Interviewer: The target is a Roseobacteraceae (S)-ureidoglycine aminohydrolase cupin domain-containing protein, and the binder is a nanobody.

Target sequence: MTAAAGQGAFCPQTDIPNPETPMSLLVPLDPSPDFAPKEATAAPERLLEGAPSFKTWELDTALAEAAKWGKIRTGIWEATAGKTISIKGETFEFCHILSGRCEISEDGGETHVFGAGDSFVMKPGFTGSRNTLETVKKIFVIAS

Starting nanobody: EVQLVESGGGLVQAGGSLRLSCVASGITEPLRFLAWYRQPPGNERDWVATIYQEETRYADSVKGRFTVSRDNAKNTLYLQMNSLEPEDTATYYCWDMLRDIWGQGTLVTVSS

Computed backbone of the complex, before any changes:
Amino acid sequence: MTAAAGQGAFCPQTDIPNPETPMSLLVPLDPSPDFAPKEATAAPERLLEGAPSFKTWELDTALAEAAKWGKIRTGIWEATAGKTISIKGETFEFCHILSGRCEISEDGGETHVFGAGDSFVMKPGFTGSRNTLETVKKIFVIAS
Amino acid sequence: EVQLVESGGGLVQAGGSLRLSCVASGITEPLRFLAWYRQPPGNERDWVATIYQEETRYADSVKGRFTVSRDNAKNTLYLQMNSLEPEDTATYYCWDMLRDIWGQGTLVTVSS
Repeated sequence: MTAAAGQGAFCPQTDIPNPETPMSLLVPLDPSPDFAPKEATAAPERLLEGAPSFKTWELDTALAEAAKWGKIRTGIWEATAGKTISIKGETFEFCHILSGRCEISEDGGETHVFGAGDSFVMKPGFTGSRNTLETVKKIFVIAS
Repeated sequence: EVQLVESGGGLVQAGGSLRLSCVASGITEPLRFLAWYRQPPGNERDWVATIYQEETRYADSVKGRFTVSRDNAKNTLYLQMNSLEPEDTATYYCWDMLRDIWGQGTLVTVSS
């Protein structure tokens, strides 16, 4: 890709830090982000009840893509009321609920209710459902 | 290695029927989380139907005309397509939702 901007073209773009402003390796996570989220609705194959909508703020994907273990994504997620299938495959997910209320049901297992202040993990191989009862806002960390 | 292979596509006249098969190999567990998708020529893939454990669900455009079933002894998912219409023309794909594995697809052409 030719860089249409500036005077640089065709060189590997650059890992060189700005010499006047060191890049920070500490990245705060703002639970009320100022930028526009990615918006989505439930994928049709996963939708069980309602018409939930989702907002995702990816707060630091550049560092996650440099990780030796694979991709690690962090961010804020919101979901309105509705029920969807949840299949993790080989993905690990940690969640911390900032607000709202949901039920997580594991296939062949129990249903758990989570609200503000609660945290949980969905391990690789998890299958089940999420029933959002009151609009949920959560911090997520996803490794894949 | 897990693989999905679709078959049963072909040319059929409007109003006709076809049965597609999706054979899974390299799997020792029952098929529980699978979907059919289709991609009309020049378009995005569209959801057709899902089996999730013992439940089946269908897109509105195929409900009442298409039926999903499976034979766990043969590790095979089926899509029975009846009352076919020209807009059903597409490449049909089988998808294992748990393993995120797609088959190569089988072409269905419905002529008027």

Where is the site?

Designer: It spans the target's helix at Glu45, loop residues Leu47 to Glu49 and Asp107, and strands bearing Lys83, Ile85, Ile87 and Thr127. Numbering is sequential along each chain, not by antibody convention. All structures and binding outcomes here are computed, not measured.

Interviewer: Binder Thr50 grazes target Glu45, binder Tyr52 meets target Ile85, Ile87, Asp107 and Gly128, and binder Met97 touches target Glu45 and Ile87. How does T50H/Y52K/M97A rank against the start, our first reference?

Designer: Far below it in predicted binding. No reliable pose emerges, so lost tyrosine and methionine packing is only a possible cause.

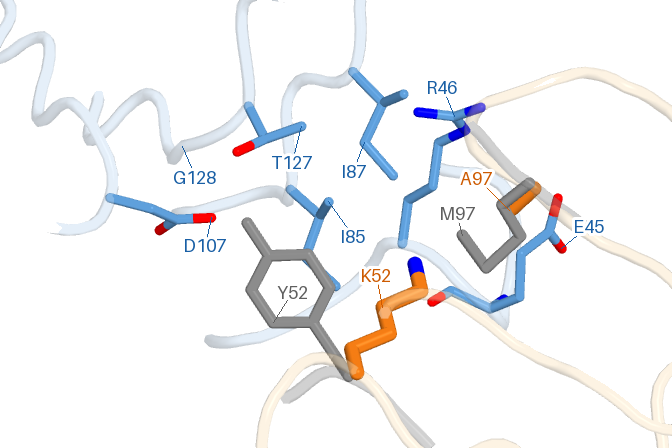
Y52K/M97A overlaid on the earlier pose near target Glu45, Ile87 and Asp107, with old side chains gray, new ones orange and target residues blue. Dashes in these pictures mark polar contacts in a single prediction; only those that persist from model to model count as bonds in the text.

Interviewer: Binder Phe33 rests against target Ile87 and Thr127, and binder Tyr52 hydrogen-bonds to target Asp107. Does F33W/Y52F weaken the interaction?

Designer: Yes, greatly, in the prediction, and the pose is uncertain. The missing hydroxyl or the bulkier ring could be responsible.

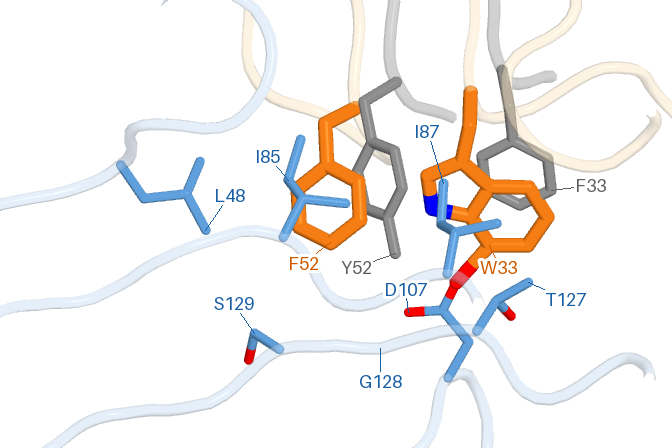
F33W/Y52F beside target Ile87, Asp107 and Thr127.

Interviewer: In the binder's CDR2, Gln53 touches target Asp107, while Glu55 has no steady partner. Does Q53R/E55Y make the binder less effective?

Designer: No, it is predicted to be more effective and becomes the reference. Binder Arg53 and Arg32 form salt bridges with target Asp107. Binder Tyr55 lies against target Leu48 and Glu49, hydrogen-bonding to Glu49 and Lys83. Adding positive charge and removing negative charge probably suits this acidic surface.

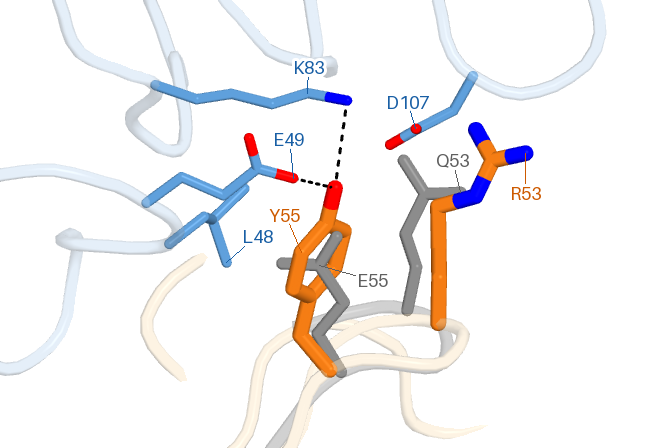
Q53R/E55Y near target Glu49, Lys83 and Asp107, with the old binder overlaid on the new pose.

Interviewer: Binder Arg32 pairs with target Asp107, binder Phe33 covers target Ile85, Ile87 and Thr127, and binder Thr50 bonds to the target's Glu45 backbone. Is R32K/F33Y/T50R an upgrade?

Designer: No, a predicted downgrade. The new Tyr33 and Arg50 make hydrogen bonds, but binder Lys32 disengages and binder Tyr55 loses some contact. Those losses may outweigh the gains.

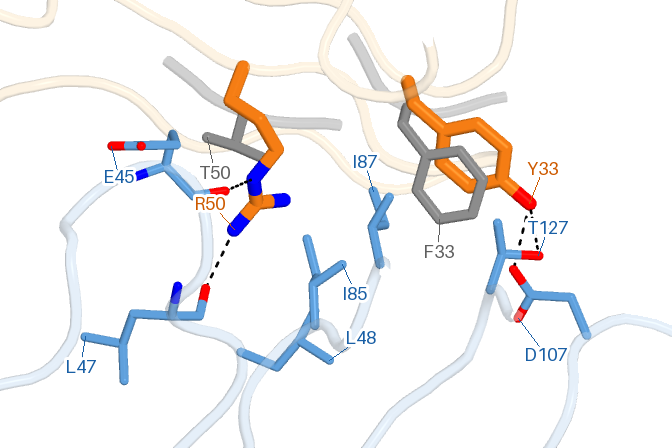
F33Y/T50R with target Glu45, Leu47, Asp107 and Thr127.

Interviewer: F33L/Y52R replaces binder rings that both touch target Ile85. In deciding what to keep, should we expect worse binding?

Designer: Yes, far worse than the reference in the prediction. Binder Arg52 gains a salt bridge to target Asp107 while binder Arg32 loses its own, and the new Leu33 misses target Thr127. The arginines may compete for that carboxylate.

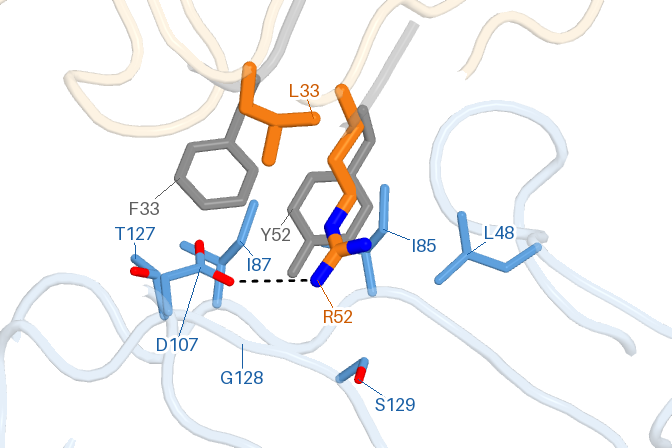
F33L/Y52R facing target Ile85, Ile87 and Asp107.

Interviewer: Binder Arg32 holds target Asp107, while binder Tyr55 and Arg57 line the target's Leu47 to Glu49 loop. Where does R32H/Y55N/R57D rank?

Designer: Far below the reference in computed binding. The new His32 and Asn55 lack steady contacts, and Asp57 only brushes target Leu47. These shorter side chains probably cannot reach the old partners.

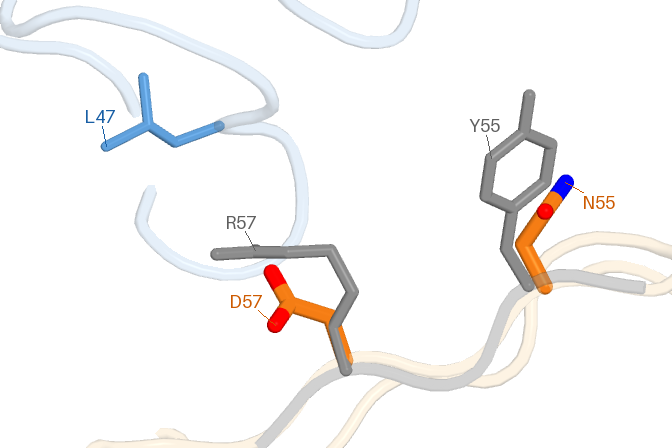
Y55N/R57D near target Leu47, with the old binder overlaid on the new pose.

Interviewer: Binder Glu29 has no steady contact, binder Phe33 covers target Ile85, Ile87 and Thr127, and Met97 in CDR3 touches target Glu45. Does E29D/F33I/M97L weaken the interaction?

Designer: No, the modelled interaction tightens, making this the reference. Binder Ile33 keeps the ring's partners, binder Leu97 adds target Ile87, and binder Asp29 stays uninvolved. The aliphatic pair may fit the hydrophobic strands better, though no substitution is isolated.

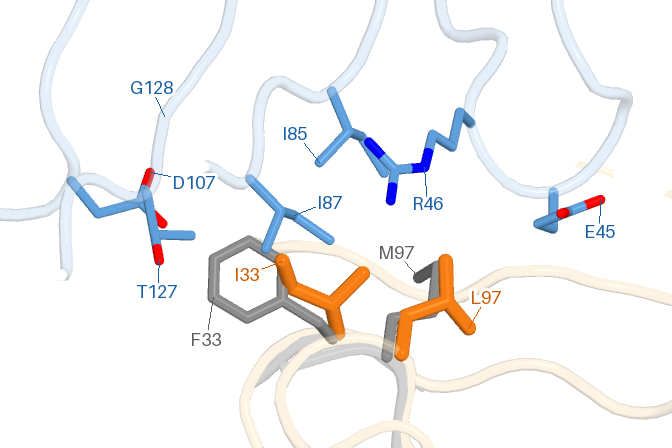
F33I/M97L against target Glu45, Ile85, Ile87 and Thr127.

Interviewer: Binder Tyr55 bonds to target Glu49 and Lys83, and binder Trp95 leans on target Glu45. Does Y55I/W95H leave the binder less effective?

Designer: Yes, much less effective, as modelled. Binder Ile55 retains only target Leu48, binder His95 has no steady contact, and binder Arg57 loses its packing. Removing both aromatics plausibly loosens the hold on helix and loop.

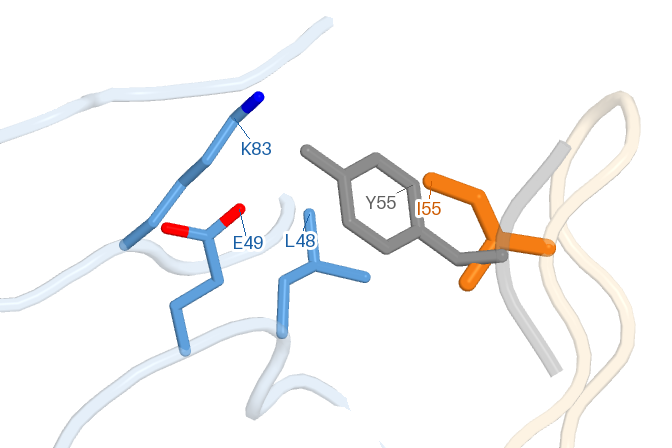
Y55I beside target Leu48, Glu49 and Lys83.

Interviewer: Binder Ile33 and Leu97 share target Ile87. Is I33V/L97F an upgrade?

Designer: No, a large predicted downgrade. Binder Val33 falls short of target Thr127. Binder Phe97 keeps leucine's partners, but binder Trp95 loses target Glu45, perhaps displaced by the new ring.

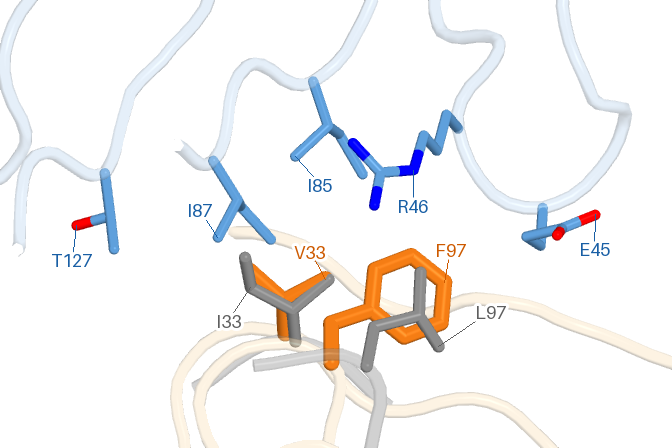
I33V/L97F near target Glu45, Ile87 and Thr127.

Interviewer: Binder Ile33 sits on the target strands, binder Tyr52 on target Leu48, Ile85 and Asp107, and binder Arg57 on target Leu47 and Leu48. Should I33L/Y52G/R57E bind worse?

Designer: Yes, predicted binding is far worse. Binder Gly52 makes no steady contact, binder Glu57 keeps only target Leu48, and binder Arg53 loses its salt bridge. Glycine probably leaves a gap in the interface.

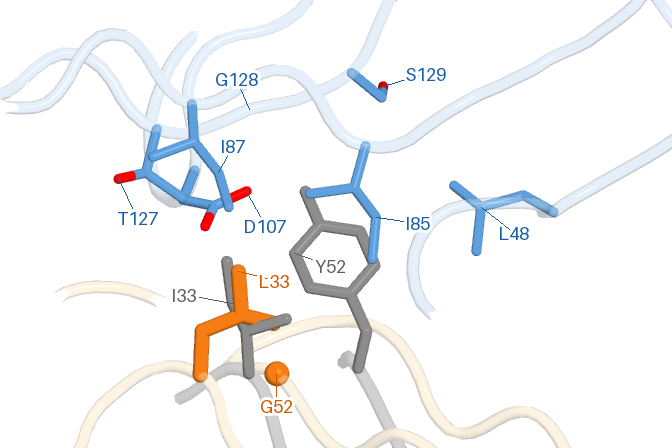
I33L/Y52G with target Leu48, Ile85 and Asp107.

Interviewer: Binder Thr50, Tyr52 and Tyr55 hydrogen-bond to target Glu45, Asp107 and Glu49, respectively. How does T50L/Y52K/Y55N rank?

Designer: Far below the reference, by prediction. In the binder, Leu50 loses the hydrogen bond, Asn55 disengages, and Lys52 pairs with target Asp107 while Arg53 lets go. An exchanged salt bridge seems poor compensation for aromatic packing.

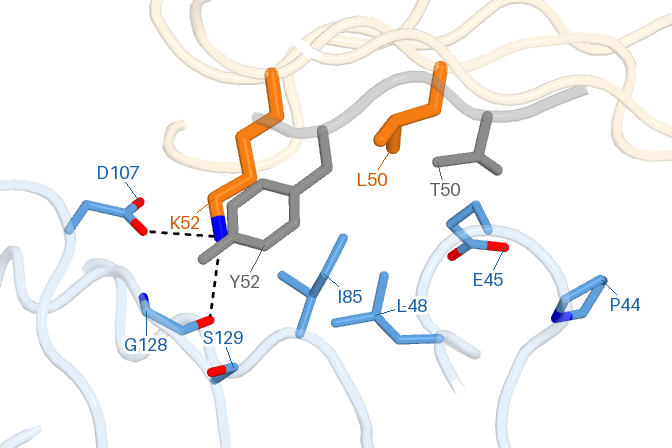
T50L/Y52K near target Glu45, Ile85 and Asp107.

Interviewer: Binder Tyr55 and Arg57 both touch target Leu48 and make hydrogen bonds nearby. Does Y55N/R57Y weaken the interaction?

Designer: No, predicted binding is essentially unaffected, and the reference stays. Binder Asn55 disengages while binder Tyr57 keeps target Leu48. New hydrogen bonds from binder Arg32 to target Thr127 and binder Arg53 to target Ser105 may compensate.

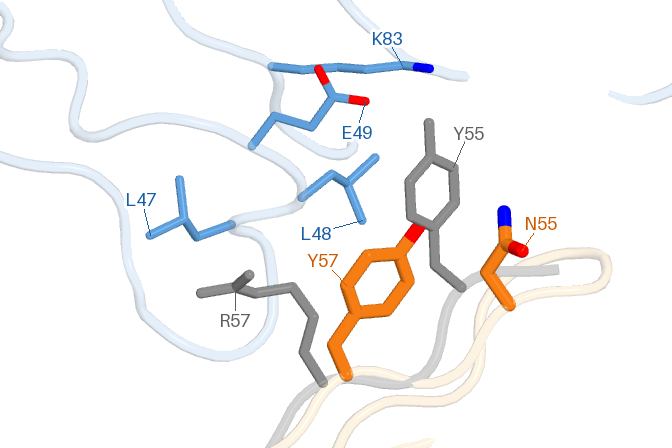
Y55N/R57Y along target Leu47, Leu48, Glu49 and Lys83.

Interviewer: Binder Ile33 and Leu97 contact target Ile87, and binder Leu98 skims target Ile87 and Thr127. Does I33V/L97F/L98E make the binder less effective?

Designer: Yes, less effective in the prediction. Binder Glu98 hydrogen-bonds to target Thr127, but binder Trp95 and Tyr37 lose packing against target Glu45. The drop is smaller than with I33V/L97F alone, so the glutamate may help in this background.

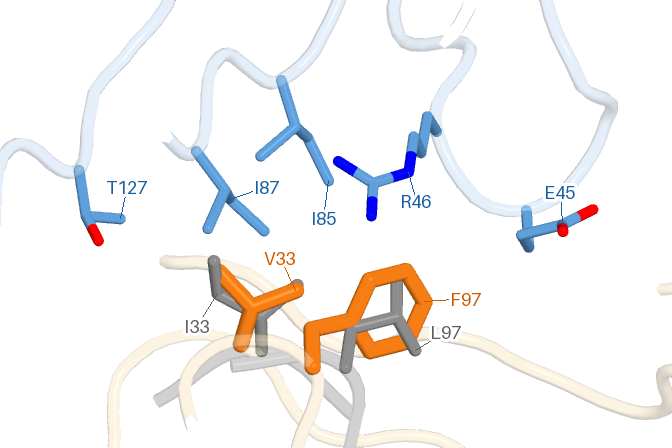
I33V/L97F beside target Glu45, Arg46 and Ile87.

Interviewer: Binder Tyr52 spans target Leu48, Ile85 and Asp107, binder Leu97 meets target Glu45 and Ile87, and binder Leu98 is peripheral. Is Y52H/L97M/L98R an upgrade?

Designer: No, a steep computed downgrade. Binder His52 still bonds to target Asp107 but misses Leu48. Binder Met97 gains partners and Arg98 remains peripheral, while the binder's Tyr37, Thr50 and Trp95 stop packing against target Glu45. A looser fit around the helix may contribute.

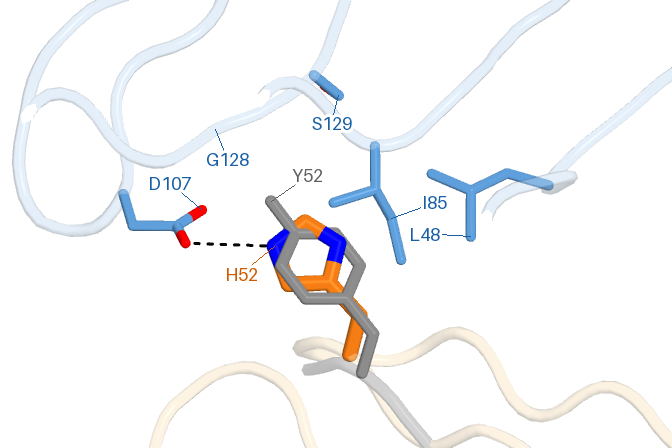
Y52H facing target Leu48, Ile85 and Asp107.

Interviewer: Binder Ile33 and Leu97 cover target Ile87, and binder Tyr55 bonds to target Glu49 and Lys83. Should I33F/Y55E/L97M bind worse than the reference?

Designer: Yes, far worse, as computed. Binder Phe33 misses target Ile85, binder Met97 keeps leucine's partners, and binder Glu55 merely grazes target Leu48. Undoing parts of earlier gains probably costs packing, and target Glu49 may repel the glutamate.

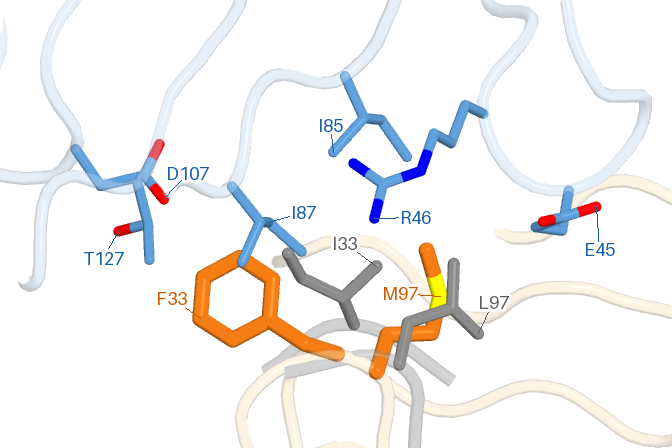
I33F/L97M with target Glu45, Ile85, Ile87 and Asp107.

Interviewer: Binder Leu34 in CDR1 has no steady contact, and Leu98 in CDR3 only skims target Ile87 and Thr127. Where does L34V/L98I rank?

Designer: Above the reference in predicted binding, so it takes over. Binder Ile98 settles against target Thr127, which also gains a hydrogen bond from binder Arg32. Isoleucine's branching may fit better there. Binder Val34 has no steady partner, so contacts cannot explain any part it plays.

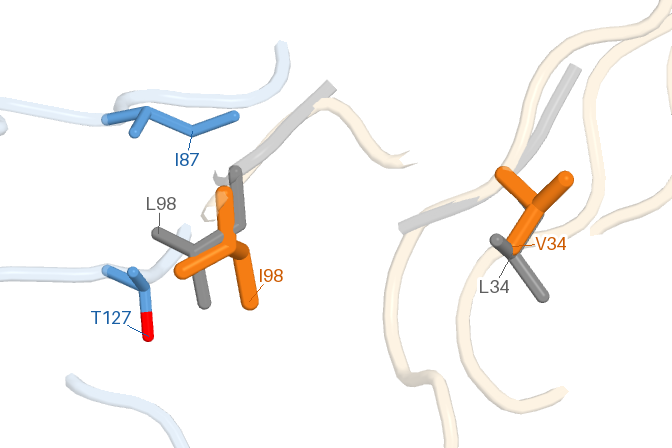
L34V/L98I shown with target Ile87 and Thr127.

Interviewer: Binder Ile33 touches target Ile85 and Ile87, binder Tyr52 bonds to target Asp107, and binder Arg57 to the target's Leu47 backbone. Does I33K/Y52H/R57V weaken the interaction?

Designer: Yes, the predicted interaction weakens sharply, with no dependable pose. Lysine's charge may be unwelcome on the hydrophobic patch, but the other substitutions could matter as much.

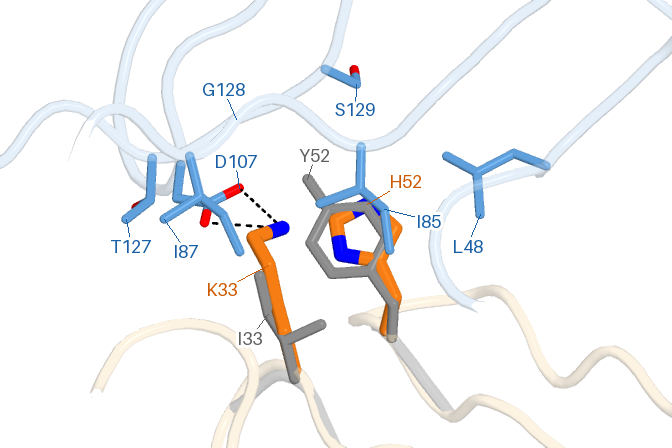
I33K/Y52H near target Ile85, Ile87 and Asp107.

Interviewer: Binder Arg57 lies along target Leu47 and Leu48, and binder Ile98 against target Thr127. Does R57W/I98V render the binder less effective?

Designer: Yes, far less effective, by prediction. Binder Trp57 spreads across the target's helix and loop, but binder Val98 hardly makes contact, and binder Arg32 loses its bonds to target Asp107 and Thr127. The large ring may shift the binder, gaining contacts locally at a cost elsewhere.

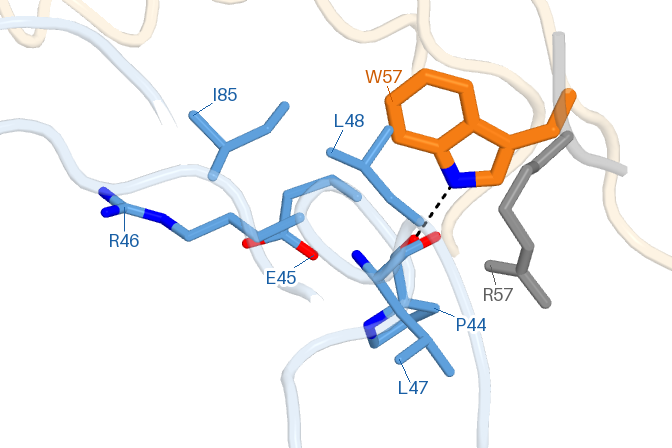
R57W among target Pro44, Glu45, Leu47 and Leu48.

Interviewer: Which design is best overall?

Designer: The one carrying E29D/F33I/L34V/Q53R/E55Y/M97L/L98I. It is predicted to bind far better than the start, with a confidently modelled interface.

Final sequence: EVQLVESGGGLVQAGGSLRLSCVASGITDPLRIVAWYRQPPGNERDWVATIYREYTRYADSVKGRFTVSRDNAKNTLYLQMNSLEPEDTATYYCWDLIRDIWGQGTLVTVSS

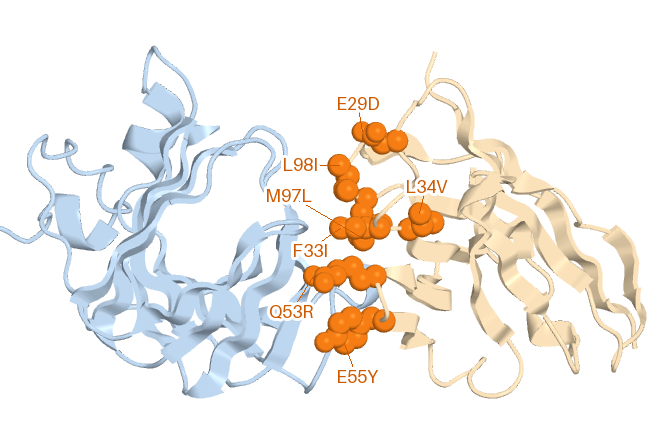
The whole final complex, with the target pale blue, the binder pale orange and side chains that differ from the start as orange spheres.

Interviewer: What does this target want from a binder?

Designer: The predictions favor arginines at binder positions 32 and 53 around target Asp107, with binder Tyr52 bonding to that carboxylate while covering target Leu48 and Ile85. They favor branched aliphatic side chains, binder Ile33, Leu97 and Ile98, over target Ile85, Ile87 and Thr127. Binder Tyr37, Trp47, Thr50 and Trp95 surround target Glu45 with rings and hydroxyls. Binder Tyr55 and Arg57 hold the adjoining target loop, although asparagine and tyrosine together do about as well there.

They disfavor replacing binder Tyr52, placing acids at binder positions 55 or 57, and adding bulk that costs established contacts. Because the substitutions come in groups, these preferences are firmer for combinations than for any single residue.